# Side-chain swaps in a nanobody against a Paenibacillus protein

The target was the pyridoxamine 5'-phosphate oxidase N-terminal domain-containing protein from Paenibacillus.

Target sequence: MLKTEQLEERIVKVLEDNDVCSFGTVSGNQPRVRYMALLHEGMTVYLATNSKTDKVDELKENNNVFVLVGYDGRKSDEILQIAAKAEVCEDRSLREKLWNAKFEAWFKGPHDPEYVILKVTPTRVEFYEGSTEPQVWEK

Starting nanobody, numbered sequentially rather than by an antibody scheme: QVQLVETGGGLVQPGGSLRLSCTASGFLFRSSFATWYRQAPGKQRELVAVIVTYSGKTNYTDSVRGRFTISRDNTKNMVYLQMNSLKPEDTAVYYCNVGLRGSWGQGTQVTVSS

All structures and all effects of sequence changes were computed with a predictive model, and none was measured.

## 1. Leu28 to Thr

The first design swapped the binder's Leu28, a CDR1 residue that only grazed target Asp17 and Asn18, for Thr. Predicted binding was about the same, so the starting sequence remained the baseline. The model could not place this variant with confidence, but the leucine's marginal contact suggested there had been little to lose.

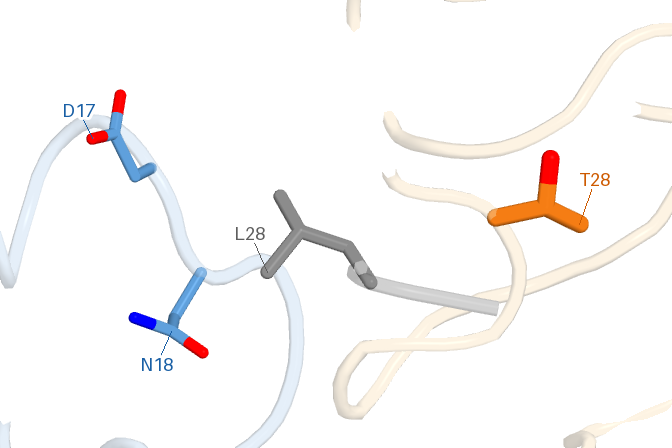
Leu28 to Thr, overlaid on the earlier design's pose, with the old side chain gray, the new one orange, and target Asp17 and Asn18 blue. The close-ups each come from a single predicted structure, whose polar contacts are dashed; only those that persist from model to model count as bonds in the text.

## 2. Leu100 to Thr

Binder Leu100 in CDR3, swapped here for Thr, lay against target Asp19 and Asn100 and hydrogen-bonded to Asp19 through its backbone. The design was predicted to bind worse and was dropped. No reliable pose emerged, though a short, polar threonine may have covered this patch less well than leucine.

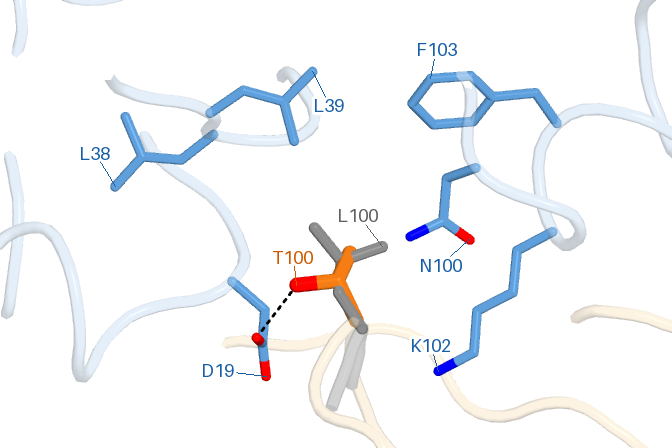
Leu100 to Thr, with target Asp19, Leu38, Leu39, Asn100, Lys102 and Phe103.

## 3. Asn97 to Tyr

Tyr replaced CDR3's Asn97, which both hydrogen-bonded to target Lys102 and rested against it. By the model, this design was less likely to bind, and Asn97 stayed. Its position on the target was uncertain. Plausibly, a long aromatic side chain could not offer the lysine an acceptor where the compact amide had.

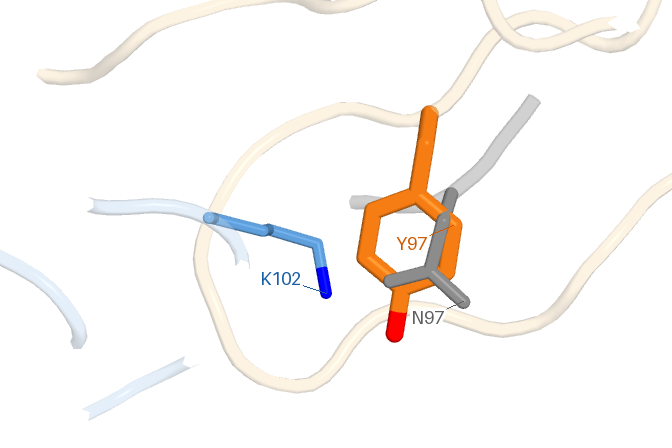
Asn97 to Tyr, beside target Lys102.

## 4. Ser31 to Tyr

Ser31 in CDR1, which brushed target Asp19, Val20 and Tyr71, was swapped for Tyr. The swap was predicted to be tolerated, with no clear gain, and was not carried forward. The new ring packed against target Tyr35, Tyr71 and Asp72, so added contact alone did not make a better design.

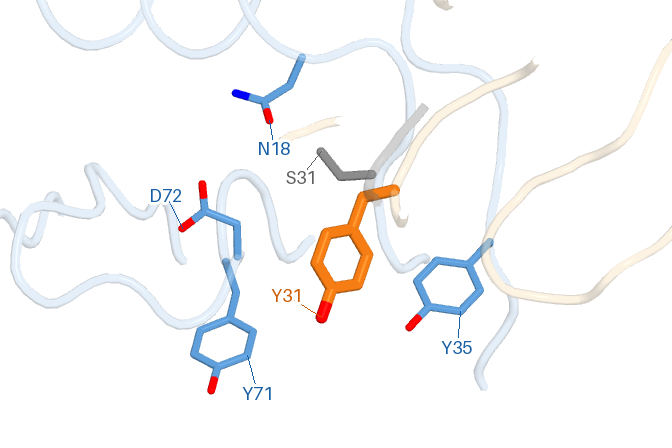
Ser31 to Tyr, with target Asn18, Tyr35, Tyr71 and Asp72.

## 5. Val52 to Glu

This design put Glu in place of CDR2's Val52, which had no consistent contact with the target. Predicted binding was stronger, and the design became the baseline.

Glu52 hydrogen-bonded to target Trp106, whose ring NH is a natural donor for a carboxylate. In CDR1, binder Phe29 now packed against target Asp72, and binder Arg30 formed salt bridges with target Asp72 and Asp77. The gain may have come from the direct bond, the altered seating of CDR1, or both.

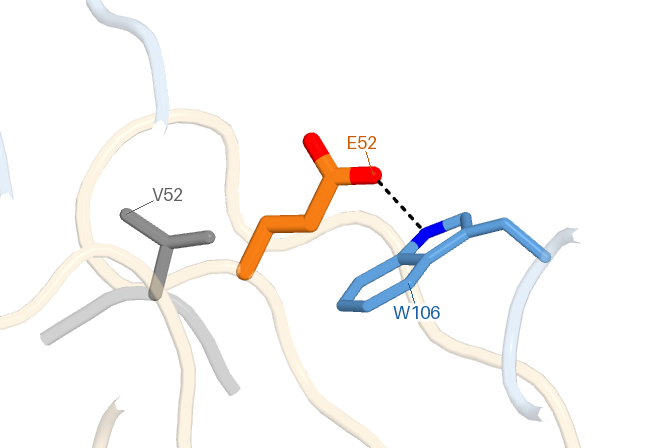
Val52 to Glu, beside target Trp106.

## 6. Ser32 to Phe and Phe33 to Leu

Neighbouring CDR1 residues changed together, Ser32 to Phe and Phe33 to Leu. Ser32 had touched target Val20 and Ala37, with a backbone hydrogen bond to Asp19, while Phe33 had lain against target Lys102 and Trp106. The pair was predicted to be advantageous, and both swaps joined the baseline.

Phe32 kept the serine's contacts and also reached target Met36 and Trp106, while Leu33 retained its predecessor's partners. Binder Arg30 gained contact with target Asn18 but lost its Asp77 salt bridge, binder Glu52 traded its hydrogen bond to Trp106 for packing, and binder Leu100 left target Leu39. Better filling of a hydrophobic patch by Phe32 was a plausible reason for the gain, but neither swap was tested alone.

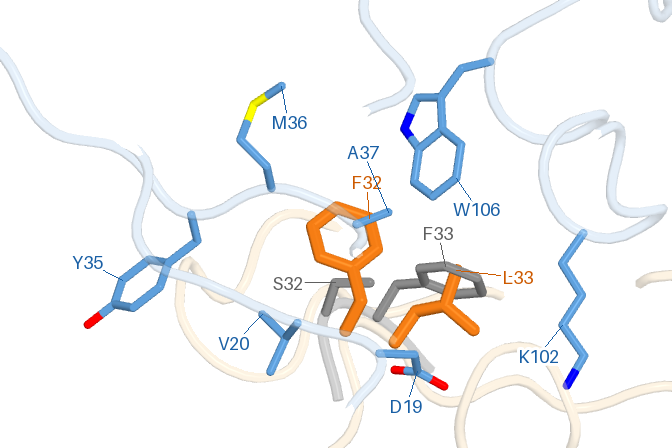
Ser32 to Phe and Phe33 to Leu, with target Asp19, Val20, Tyr35, Met36, Ala37, Lys102 and Trp106.

## 7. Leu33 to Ser

Binder Leu33, seated against target Lys102 and Trp106, was swapped for Ser. This was expected to hurt badly, and the leucine stayed. Ser33 still touched Trp106 but no longer reached Lys102, and binder Arg30 came off target Asn18. Serine was probably too small and polar to cover the hydrocarbon stem of the lysine, as Leu and Phe could.

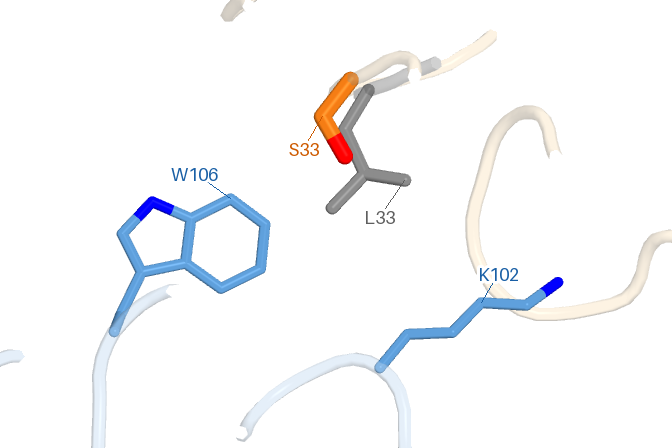
Leu33 to Ser, with target Lys102 and Trp106.

## 8. Gly99 to Asp

Asp took the place of CDR3's Gly99, whose backbone hydrogen-bonded to target Lys102. Predicted binding was far weaker, leaving the baseline unchanged. An acid near a lysine can look attractive, but the model found no dependable pose. The loop may have needed glycine's small size or backbone freedom, or the new charge may have been repelled by target Asp19.

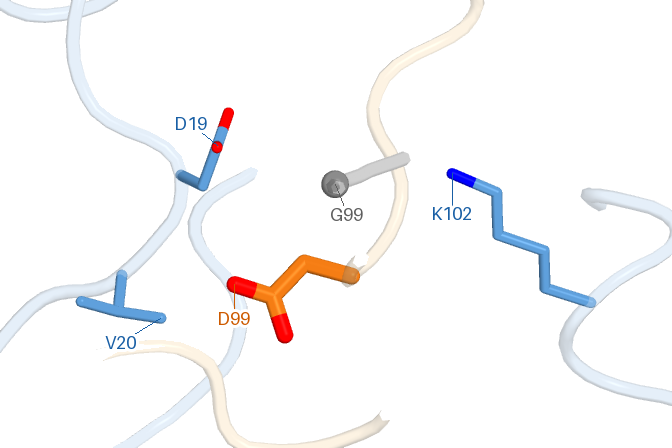
Gly99 to Asp, with target Asp19, Val20 and Lys102.

## 9. Leu100 to Phe

Binder Leu100 was swapped for Phe. In this baseline the leucine packed against target Asp19, Asn100 and Phe103, and its backbone hydrogen-bonded to Asp19 and Asn100. The design was predicted to bind worse and was set aside.

The ring added contact with target Ala37 and Lys102, and binder Arg30 regained its salt bridge to target Asp77, but the backbone bond to target Asn100 disappeared. Fitting the larger side chain may have pushed the loop out of its preferred position.

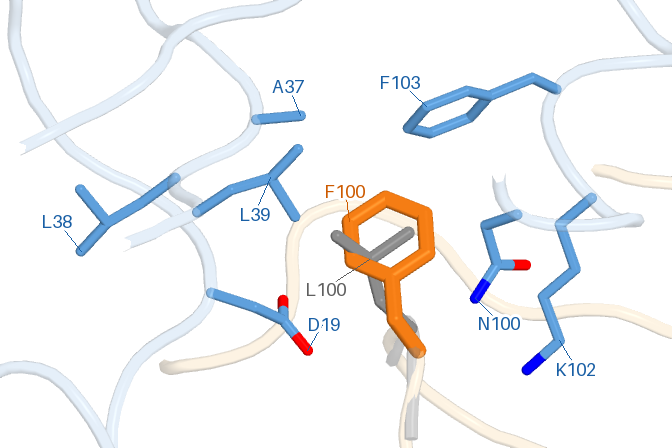
Leu100 to Phe, with target Asp19, Ala37, Leu38, Leu39, Asn100, Lys102 and Phe103.

## 10. Phe29 to Lys and Leu100 to Asn

This design combined Phe29 to Lys in CDR1 with Leu100 to Asn in CDR3. Phe29 had rested on target Asp72, and Leu100 on target Asp19, Asn100 and Phe103. The model made this design less likely to bind, and neither swap was kept.

Lys29 merely skimmed target Val20 and formed no salt bridge with Asp72. The binder's new asparagine held on to target Asp19 and hydrogen-bonded to target Asn100, but lost Phe103. Reduced packing at either site could have been responsible.

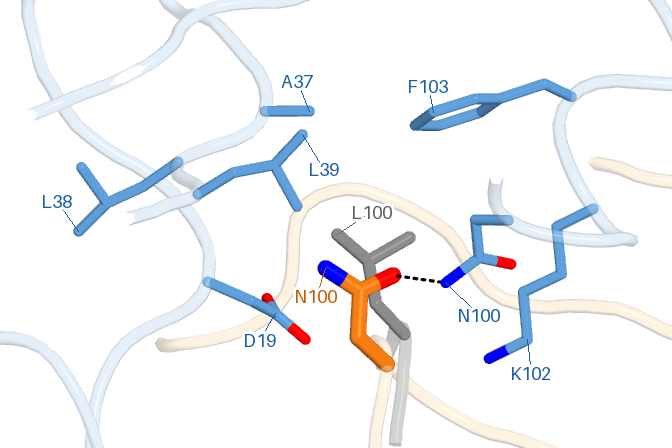
Leu100 to Asn, with target Asp19, Ala37, Leu38, Leu39, Asn100, Lys102 and Phe103.

## 11. Leu33 to Glu

Glu replaced binder Leu33, the CDR1 residue lying against target Lys102 and Trp106. The swap was predicted to be severely damaging and was discarded. With no trustworthy pose, there was no evidence that the acid paired with the lysine. Taken with the serine result, this suggested that the site favored nonpolar bulk over a complementary charge.

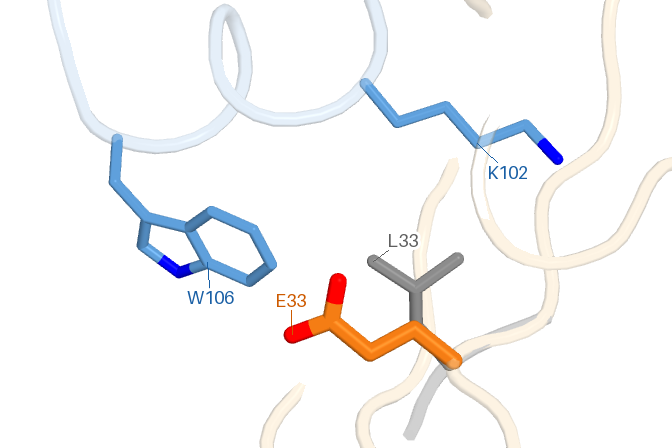
Leu33 to Glu, overlaid on the earlier design's pose, with target Lys102 and Trp106.

## 12. Arg30 to Tyr and Tyr54 to Phe

Arg30 to Tyr in CDR1 came together with Tyr54 to Phe in CDR2. Arg30 had touched target Asn18 and shared a backbone-to-backbone hydrogen bond with Asp19, while Tyr54 had packed against target Val20 and Tyr35. Predicted binding fell sharply, and the baseline stood.

Tyr30 lay against target Tyr71 and Asp72, without the arginine's contacts, whereas Phe54 kept the same partners. Binder Leu100 lost target Phe103, although binder Phe32 gained target Asp19 and binder Arg101 bonded to the backbone of target Asn18. The contacts pointed toward position 30, but a cost from the missing Tyr54 hydroxyl could not be excluded.

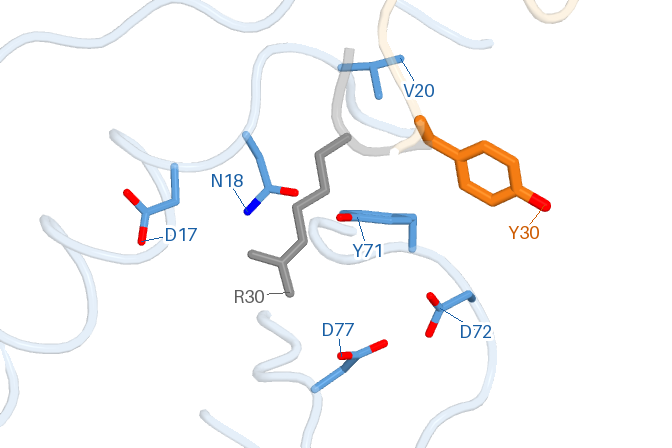
Arg30 to Tyr, with target Asp17, Asn18, Val20, Tyr71, Asp72 and Asp77.

## 13. Glu52 to Tyr

Binder Glu52, by now simply packed against target Trp106, was swapped for Tyr. By the model, the design was much less likely to bind, so Glu52 remained.

Tyr52 touched target Ala105 and Trp106, while binder Val50 lost Ala105 and binder Arg30 lost target Asn18. New contacts from binder Phe32 to target Asp19 and from binder Arg101 to the Asn18 backbone did not compensate. The ring may have crowded a place where the slimmer glutamate fitted and valine had fallen short.

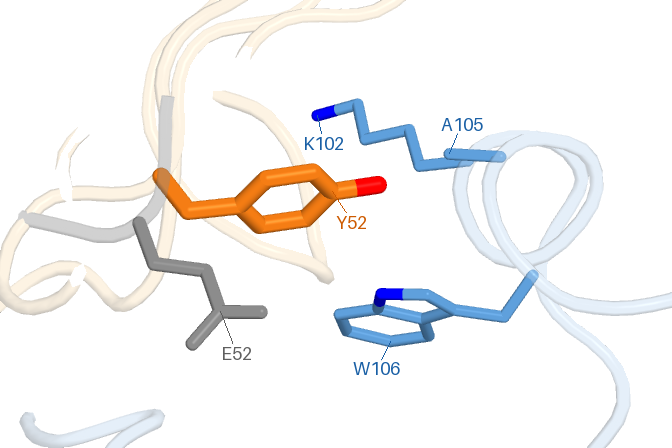
Glu52 to Tyr, with target Lys102, Ala105 and Trp106.

## 14. Asn97 to Trp

Trp was swapped in for binder Asn97, a hydrogen-bonding and packing partner of target Lys102. The design was predicted to bind far worse and went no further.

Trp97 still lay against the lysine, but the hydrogen bonds to it from position 97 and from the binder's Gly99 backbone were gone. Binder Phe29 also left target Asp72, while binder Arg101 gained a bond to the backbone of target Asn18. As suspected for Tyr, a large ring probably disrupted the polar setting around the lysine's charged tip.

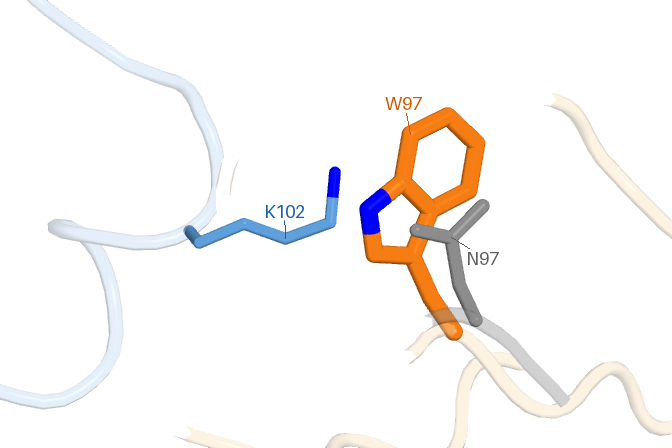
Asn97 to Trp, beside target Lys102.

## 15. Ser31 to Gly

Binder Ser31, in only light contact with target Asp19 and Val20, was swapped for Gly. The swap was expected to hurt and was not adopted.

Gly31 still grazed Asp19, but binder Phe29 lost target Asp72, and binder Arg30 lost both Asn18 and its backbone bond to Asp19. Contacts appeared instead between binder Leu28 and target Arg74, and between binder Asn59 and target Ala105. Serine may have mattered mainly by supporting the shape of CDR1.

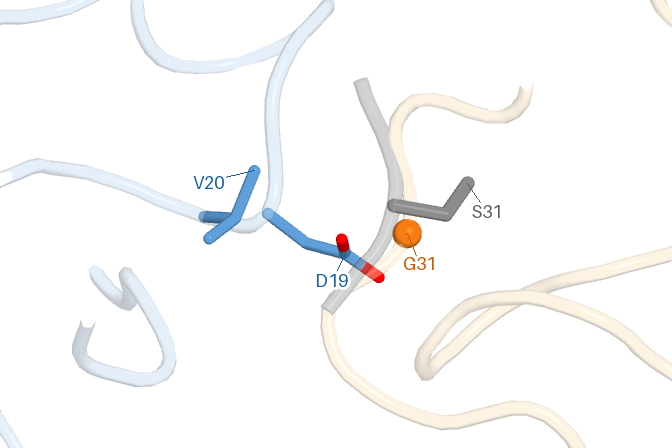
Ser31 to Gly, with target Asp19 and Val20.

## 16. Ser31 to Tyr

Binder Ser31, still just brushing target Asp19 and Val20, was again swapped for Tyr, now alongside Phe32, Leu33 and Glu52. Predicted binding was weaker, and the serine stayed.

This time the ring found no substantial packing. Binder Glu52 recovered its hydrogen bond to target Trp106, but binder Phe29 and Arg30 lost the same contacts as with glycine. The starting design had lacked those contacts, which may explain why the same swap was tolerated in design 4.

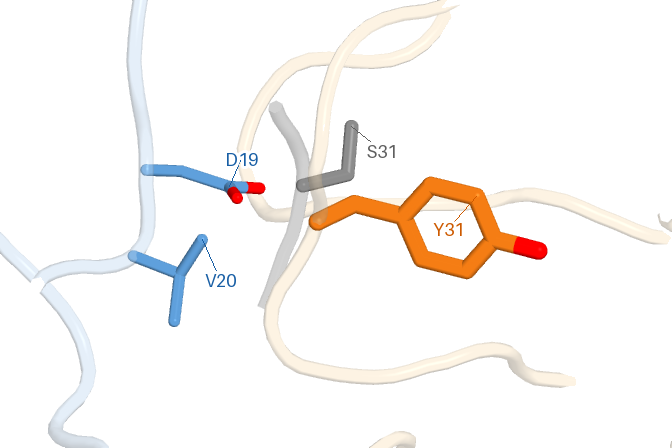
Ser31 to Tyr, with target Asp19 and Val20.

## 17. Phe27 to Gly

Gly replaced CDR1's Phe27, which made only glancing contact with target Arg74. This swap was expected to help, and the design became the baseline. Gly27 had no persistent contact with the target, so the contacts did not explain the gain. Removing the ring may have let the loop settle more comfortably.

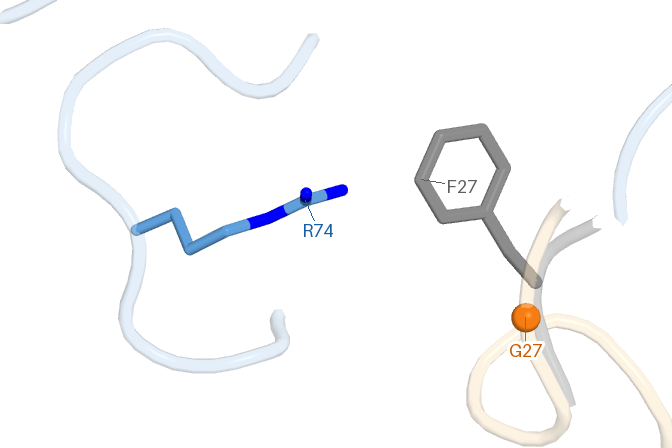
Phe27 to Gly, beside target Arg74.

## 18. Arg30 to Ile

Binder Arg30 was swapped for Ile. The arginine packed against target Asn18 and bonded backbone to backbone with Asp19, but also sat near the like charge of target Arg74. The swap was predicted to be highly damaging and was not kept.

Ile30 touched target Asp72 and made neither the Asn18 contact nor the Asp19 bond. Losing these apparently outweighed any relief of repulsion. Tyr30 had lost them too, suggesting that the arginine side chain helped position its own backbone.

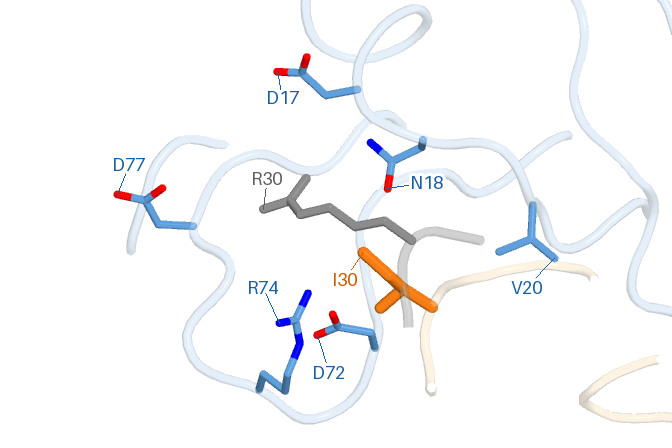
Arg30 to Ile, with target Asp17, Asn18, Val20, Asp72, Arg74 and Asp77.

## The best design

Design 17 was the best overall, carrying Phe27 to Gly, Ser32 to Phe, Phe33 to Leu and Val52 to Glu. It was predicted to bind far better than the starting nanobody, although confidence in its modelled interface was only moderate.

Final sequence: QVQLVETGGGLVQPGGSLRLSCTASGGLFRSFLATWYRQAPGKQRELVAVIETYSGKTNYTDSVRGRFTISRDNTKNMVYLQMNSLKPEDTAVYYCNVGLRGSWGQGTQVTVSS

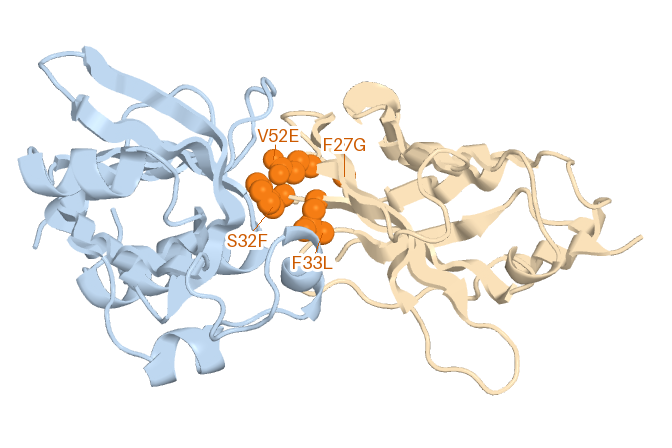
The whole final complex, with the target pale blue, the binder pale orange, and side chains that differ from the start as orange spheres.

## What this target wants from a binder

Along the target helix bearing Lys102, Ala105 and Trp106, the predictions favored nonpolar packing from binder Leu33, with compact Asn97 and the Gly99 backbone supplying hydrogen bonds to the lysine. Acids at 33 or 99, serine at 33 and aromatic rings at 97 all fared worse. Beside target Trp106, Glu at binder position 52 was preferred to Val or Tyr. Binder Thr35, Leu47, Val50 and Asn59 also met this helix but were never varied.

Around target Asp19, the predictions favored backbone hydrogen bonds from binder positions 30, 32 and 100. Arg was preferred at 30 despite the nearby positive charge, and Leu at 100 did better than either a small polar residue or a larger ring. Phe32 covered target Val20, Met36 and Ala37, although its benefit was seen only together with Leu33.

At the edge of the interface, the predictions favored Gly at binder position 27 and, once CDR1 had gained its contacts, Ser at 31. Overall, they favored side chains that fitted while preserving the binder's backbone hydrogen bonds, and disfavored extra bulk that came at the cost of those bonds.